The target is the archaeal large ribosomal subunit protein uL29.

Target sequence: MAILRSDEIQGMDDSEMDERLTQLRKELMKINGVLASGGIPEDVGKAREIKRTIARIKTIKTQKTRGMGSKAQIKGKGEVSKKR

Starting antibody Fv, numbered sequentially along each chain (H: marks heavy-chain residues, L: light-chain residues, and target residues have no prefix): VH: DVQLQESGPSLVKPSQTLSLTCSVTGDSITNHRLSWIRKFPGNRLEYMGYVNIKGNTYYNPSLKSRISITRDTSKNQYYLDLNSVTTEDTATYYCANLLKPYWGQGTLVTVSA VL: DIVLTQSPATLSVTPGNSVSLSCRASQSEFLFLHWYQQKSHESPRLLIKYTDTLESGIPSRFSGSGSGTDFTLSINSVETEDFGMYFCQQGNGPQATFGGGTKLEIK

A model of the two together, with the target as the first chain:
């Protein structure tokens, strides 16, 4: 089952999408920690659905950014937060 | 600073429609989602539903046949309509954005004959 | 619907002591659990989001923990302004639910 549907994500602003990504990555790290310590994850399907949901959010974020893309900036250099 | 304020009648008769307004200042409602939450006597809270930044609505299934949430972007207001009320709908009604968060002050609505 | 059961219903504490408030969920998958405080005649105030993330402006004596179905709000060295109702809440869609609340009162 989908954790978040595409239409739900489409109605989110950037800050809500970023918070959801943070929480989903945190959940995924817990599952990966069980695997790294030699355990068996409770539900392999959960990790798969988390990964799918992360990908869905990233795709929609990109679609919304492309809708504003006429003022595109150099990745990692066009804003206050440059990191290279 | 975004501020939310509920307004509407404090008394509604059974079988009528409860209608409330949430007025927003400080930003356009097109940038925010808005939820309606109510608190019953005895401190039980119920999530009623929300409208997202695109204007799509999502309702608690227990209220689905009776609830309508709408907005008017030109007035920067949201609206709650709850049809066919009974005394069990007596509660304090809040408009809120749980994610930011912002809450209105709440408005008590009493349903009484 | 996910039912959130809070215990105890009332917790009496002397200021300076520490307390823990319990929230148990009827289901465990992908819960986004949050904690609110509500004082008399005030709107709810977010304390903890996503189980353990302290909201900006909230004193560090508040903390959250938990996993699966069992979640805890901890208050280290309770202060007089901390008395009031505490609610756990899950979800942010139309199936969102609140716990029944714990009243924190002076002993």
């Amino acid at each position: 089952m989908a954790i978040l549907r595409s239409d739900e994500i489409q109605g989110m602003d950037d800050s809500e999408m970023d918070e959801r990504l943070t929480q989903l990555r945190k959940e995924l790290m817990k599952i990966n920690g069980v695997l790294a310590s030699g355990g068996i994850p409770e539900d392999v399907g959960k990790a798969r659905e988390i990964k799918r949901t992360i990908a869905r959010i990233k795709t929609i974020k990109t679609q919304k950014t492309r809708g504003m893309g006429s003022k595109a900036q150099i990745k990692g250099k066009g804003e206050v937060s440059k990191k290279r | 600073d975004v501020q939310l304020q509920e307004s509407g009648p404090s008394l509604v008769k059974p079988s009528q429609t409860l209608s409330l307004t949430c007025s927003v200042t400080g930003d356009s409602i097109t940038n925010h989602r808005l939820s309606w939450i109510r608190k019953f006597p005895g401190n039980r809270l119920e999530y009623m539903g929300y409208v997202n930044i695109k204007g799509n609505t999502y309702y608690n299934p227990s209220l689905k046949s009776r609830i309508s949430i709408t907005r008017d972007t030109s007035k920067n207001q949201y609206y709650l309509d709850l049809n066919s009320v009974t005394t069990e709908d007596t509660a304090t009604y809040y408009c809120a954005n749980l994610l930011k968060p912002y809450w209105g002050q709440g408005t008590l609505v009493t349903v009484s004959a | 619907d996910i039912v959130l059961t809070q215990s105890p219903a009332t917790l009496s504490v002397t200021p300076g002591n520490s307390v823990s408030l319990s929230c148990r969920a009827s289901q465990s998958e992908f819960l986004f659990l949050h904690w609110y405080q509500q004082k008399s005649h005030e709107s709810p105030r977010l304390l903890i989001k996503y189980t353990d993330t302290l909201e900006s402006g909230i004193p560090s004596r508040f903390s959250g923990s938990g996993s699966g179905t069992d979640f805890t709000l901890s208050i280290n060295s309770v202060e007089t302004e901390d008395f009031g109702m505490y609610f756990c809440q899950q979800g942010n869609g139309p199936q969102a639910t609140f716990g029944g609340g714990t009243k924190l009162e002076i002993k």

All structures and binding effects described here are computed, not measured.

## Step 1: H:Y58G

Predicted engagement of the target persists essentially unchanged with H:Y58G. Neither tyrosine nor glycine holds a lasting contact from this CDR-H2 position, so the ring appears dispensable. The binder settles differently, and the starting design remains the reference.

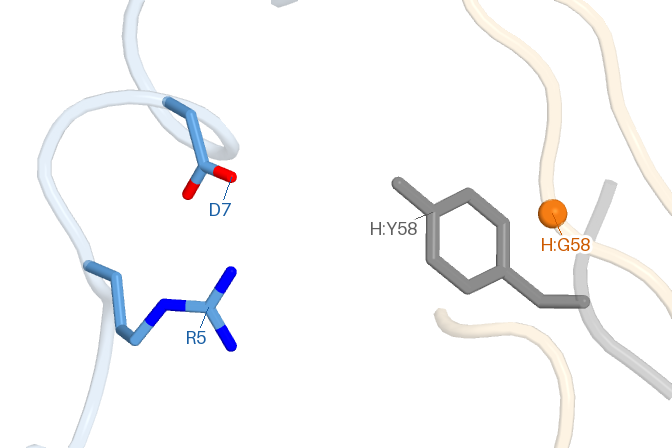
H:Y58G near R5 and D7, with the old side chain gray, the new one orange and target residues blue. Throughout, dashed lines are the polar contacts of just the one model drawn; the description keeps to bonds found in a majority of the models.

## Step 2: L:Y50L

Against the reference, L:Y50L ties on predicted affinity. The CDR-L2 tyrosine lies against E19; leucine keeps that contact and reaches Q23 as the binder moves. Either side chain seems able to cover this helical surface, and tyrosine stays.

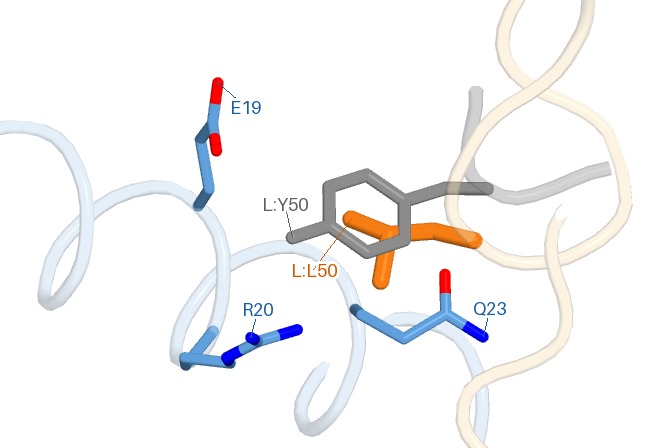
L:Y50L with E19, R20 and Q23.

## Step 3: L:E29R

L:E29R is predicted to be neutral for binding. In CDR-L1, glutamate only grazes K46, whereas arginine rests against D43 in an altered pose. The charges are complementary, but no salt bridge appears, and the swap is dropped.

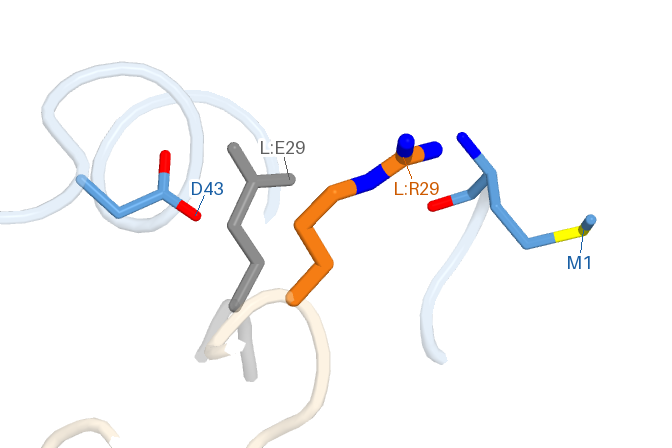
L:E29R near M1 and D43, with the old binder overlaid on the new pose.

## Step 4: H:I53G/L:F30L

Modelled engagement wanes with H:I53G/L:F30L, and the pair is discarded. In the reference, H:I53 of CDR-H2 covers G11, M12 and D13, while L:F30 of CDR-L1 skims E27 and K46. The variant cannot be placed reliably, so its contacts are unknown. Losing the isoleucine's nonpolar surface is a plausible cause, though neither swap is isolated.

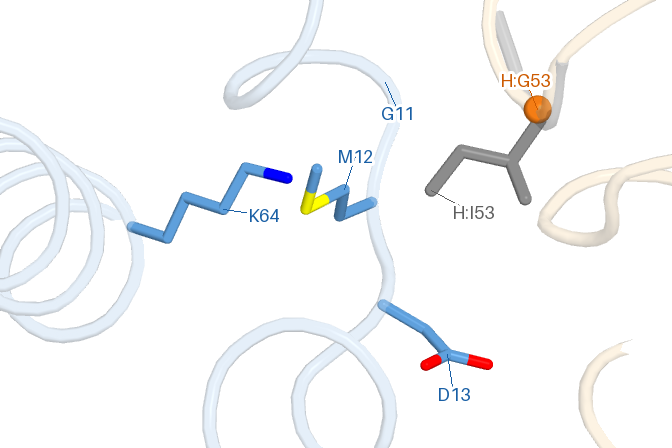
H:I53G beside G11, M12, D13 and K64, with the variant overlaid on the earlier pose.

## Step 5: L:E29V/L:F30L

The L:E29V/L:F30L variant wins on predicted affinity and becomes the reference. Valine gives up the glutamate's faint touch on K46, but L:L30 nestles against I3 and K46. The binder repositions, bringing L:L31 onto K26 and E27. Leucine may fit here better than a rigid ring, although the swaps share the credit. Its presence in this variant also points suspicion at H:I53G in step 4.

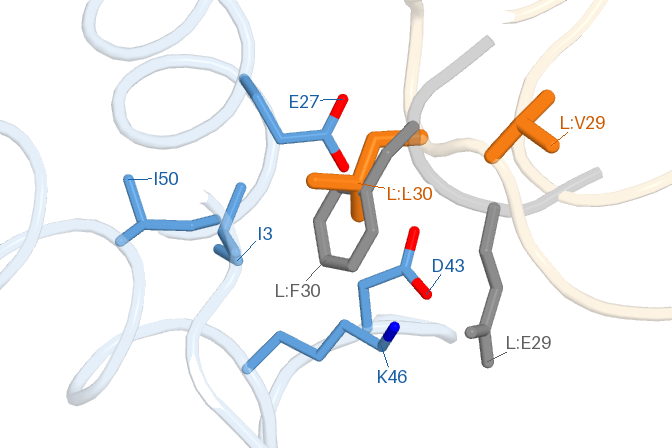
L:E29V/L:F30L with I3, E27, D43, K46 and I50.

## Step 6: H:L99F

H:L99F is predicted to be unfavorable for binding and is rejected. The CDR-H3 leucine has no consistent partner in the reference. Phenylalanine reaches E16, but the hydrogen bond from L:N92 to E16 disappears. A bulky nonpolar ring may be a poor neighbor for this carboxylate.

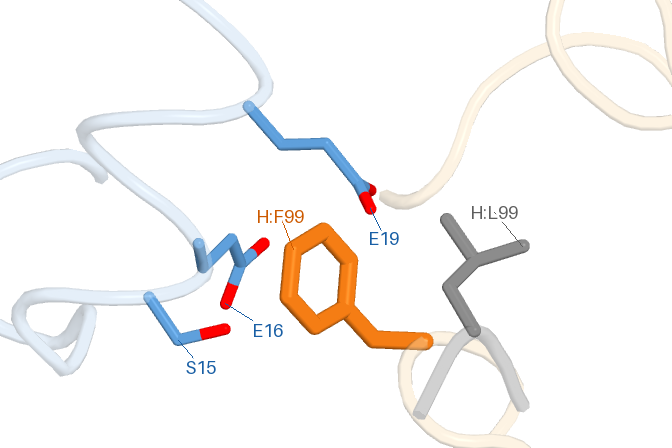
H:L99F with S15, E16 and E19.

## Step 7: H:I53Y/H:L99P

Computed engagement holds steady with H:I53Y/H:L99P. Isoleucine lies over G11 and M12 and forms a backbone hydrogen bond with G11. In a shifted pose, tyrosine covers both, extends to D13, and hydrogen-bonds to K64 and the Q10 backbone. Proline, like H:L99, stays clear of the target. The extra contacts bring no net gain, and neither swap is kept.

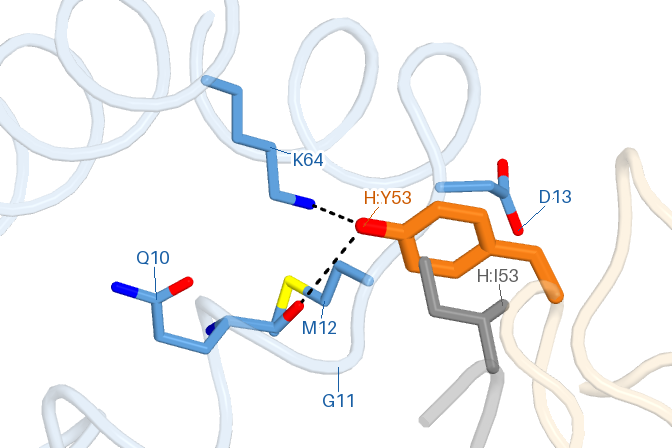
H:I53Y with Q10, G11, M12, D13 and K64.

## Step 8: H:R33Y/H:Y58R/L:P94G

H:R33Y/H:Y58R/L:P94G ties with the reference on predicted affinity. In CDR-H1, tyrosine replaces the salt bridge to E16 with simple packing. H:R58 forms a salt bridge with E8 but sits near the like-charged R5, and glycine in CDR-L3 loses proline's light touch on E8. Gains and losses may cancel; the reference stands.

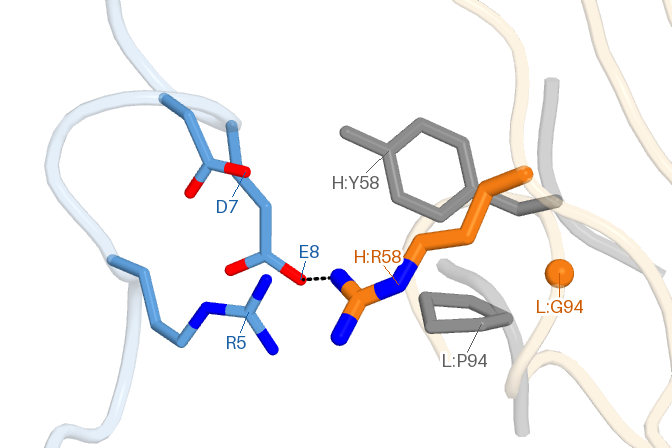
H:Y58R and L:P94G with R5, D7 and E8.

## Step 9: H:N52D

H:N52D is favorable for predicted binding and is carried forward. Asparagine and the similarly shaped aspartate both sit against G11 from CDR-H2. Elsewhere, the L:G91 backbone gains a hydrogen bond to R20, but H:R33 approaches that same positive charge, and hydrogen bonds to Q10 and E16 vanish. These contacts do not clearly explain the improvement.

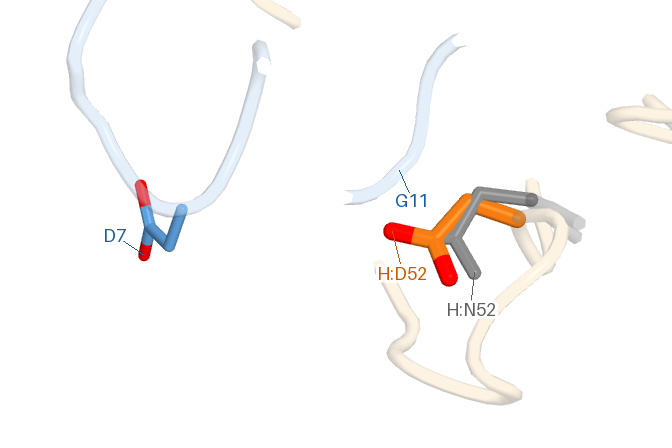
H:N52D near D7 and G11.

## Step 10: L:Q95L

Engagement is expected to stay about the same with L:Q95L. Neither side chain engages the target from this CDR-L3 position, which probably explains why polarity matters little. H:K54 regains its hydrogen bond to Q10, but the swap is not retained.

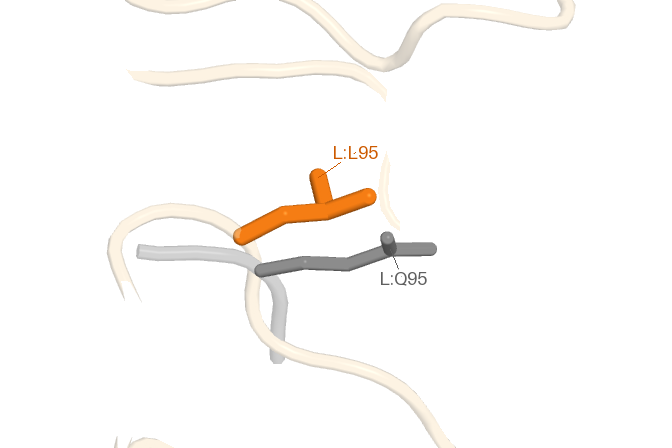
L:Q95L, with no target residue close enough to draw.

## Step 11: H:K100R/L:L31S/L:N92L

H:K100R/L:L31S/L:N92L wins on predicted affinity by a wide margin and becomes the reference. Where L:L31 leaned on Q23 and K26, serine hydrogen-bonds to Q23 and makes a backbone hydrogen bond with E27. In CDR-L3, L:L92 turns a glancing contact with I3 into packing, and its backbone bonds to R20. In CDR-H3, arginine loses the lysine's salt bridge with D13.

The binder also reseats, bringing L:S28 to D43 and K46 while L:D52 loses its salt bridge with K26. A small polar residue against the polar helix and a hydrophobic one against I3 plausibly outweigh the lost bridges, but no swap can be credited alone.

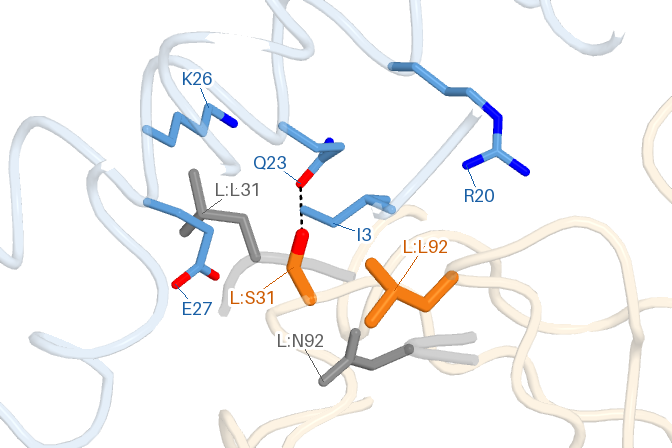
L:L31S and L:N92L with I3, R20, Q23, K26 and E27.

## Step 12: H:G55R/L:L30A

H:G55R/L:L30A is computed to be unfavorable for binding and is set aside. L:L30 spans E27, D43, K46 and I50, whereas alanine reaches only E27. In CDR-H2, glycine brushes G76 to G78, and arginine finds no partner. Lost leucine packing is a likely cause, though arginine may contribute.

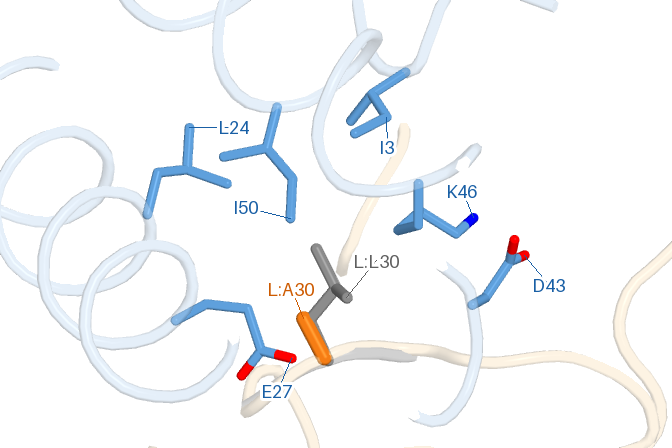
L:L30A with I3, L24, E27, D43, K46 and I50.

## Step 13: H:K54R/H:N56R

Predicted engagement is essentially unaltered by H:K54R/H:N56R. Both original CDR-H2 residues only skim the target. H:R54 lies along Q10 and G11, hydrogen-bonding to Q10, and H:R56 forms a salt bridge with D7. Such polar contacts may barely repay the cost of displacing water. The reference is unchanged.

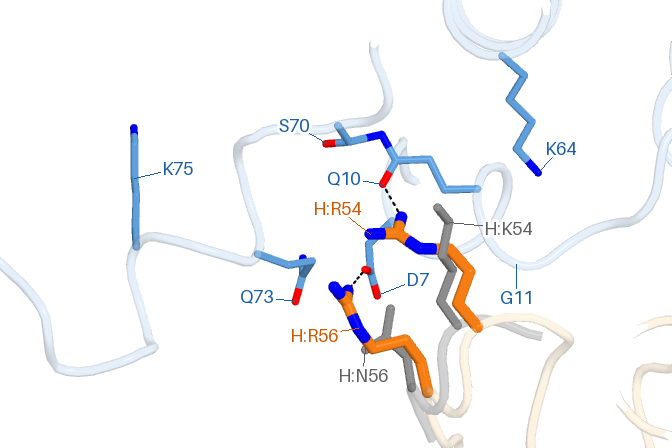
H:K54R/H:N56R with nearby residues including D7, Q10 and G11.

## Step 14: H:D52N/H:N56I/L:S31L

Against the reference, H:D52N/H:N56I/L:S31L loses heavily on predicted affinity and is rejected. Asparagine still touches G11, and isoleucine loses the faint contacts of H:N56. L:L31 rests on K26 and E27 without the serine's hydrogen bonds, and the salt bridge from L:K49 to E19 disappears. Reversing swaps from steps 9 and 11 probably explains the loss, though the contributions cannot be separated.

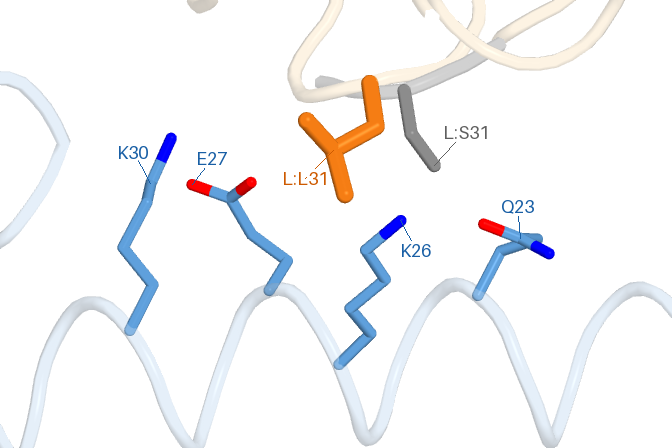
L:S31L with Q23, K26, E27 and K30.

## Step 15: H:R100E/L:F32L

H:R100E/L:F32L is unfavorable for modelled binding and is not adopted. The CDR-L1 phenylalanine covers R20, Q23 and L24; leucine retains only Q23. Glutamate loses the arginine's slight contact with D13 and S15. Reduced packing, a negative charge facing an acidic patch, or both may be responsible.

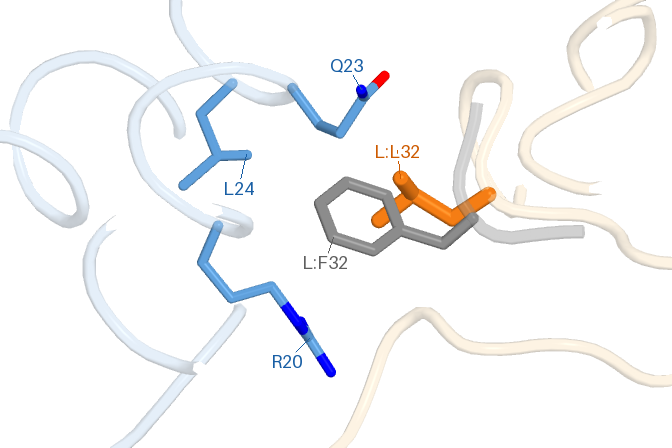
L:F32L with R20, Q23 and L24.

## What the target asks of a binder

The best design comes from step 11 and is predicted to bind far better than the start. It carries H:N52D, H:K100R, L:E29V, L:F30L, L:L31S and L:N92L.

Final sequence: VH: DVQLQESGPSLVKPSQTLSLTCSVTGDSITNHRLSWIRKFPGNRLEYMGYVDIKGNTYYNPSLKSRISITRDTSKNQYYLDLNSVTTEDTATYYCANLLRPYWGQGTLVTVSA VL: DIVLTQSPATLSVTPGNSVSLSCRASQSVLSFLHWYQQKSHESPRLLIKYTDTLESGIPSRFSGSGSGTDFTLSINSVETEDFGMYFCQQGLGPQATFGGGTKLEIK

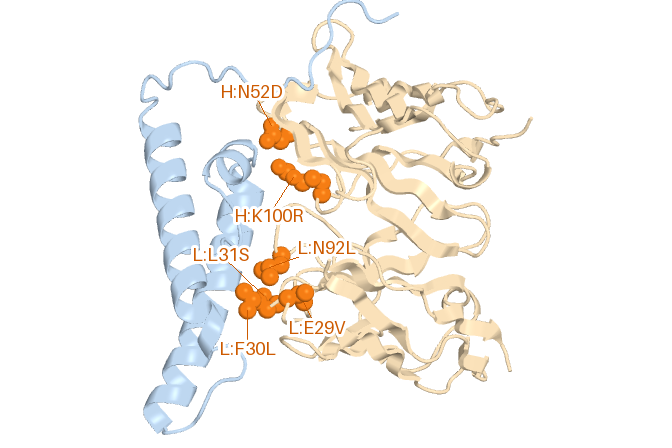
The final complex, with the target pale blue, the binder pale orange and side chains that differ from the start as orange spheres.

The predictions favor a light chain that pairs nonpolar packing with hydrogen bonds: leucine at L:30 against E27, D43, K46 and I50, a small polar serine at L:31 for Q23 and E27, an aromatic ring at L:32 over R20, Q23 and L24, and leucine at L:92 beside I3. Support for these choices comes from combined swaps.

On the heavy chain, they favor aspartate at H:52 and a substantial side chain at H:53 over G11 and M12. The acidic E16 and E19 pair with H:R33 and L:K49. Heavy-chain framework residues also meet the target's tail, though no swap tests them.

The models discourage shrinking H:53, L:30 or L:32, restoring leucine at L:31, and placing phenylalanine at H:99 or glutamate at H:100. Added arginines near D7, E8 or D43 bring no predicted gain.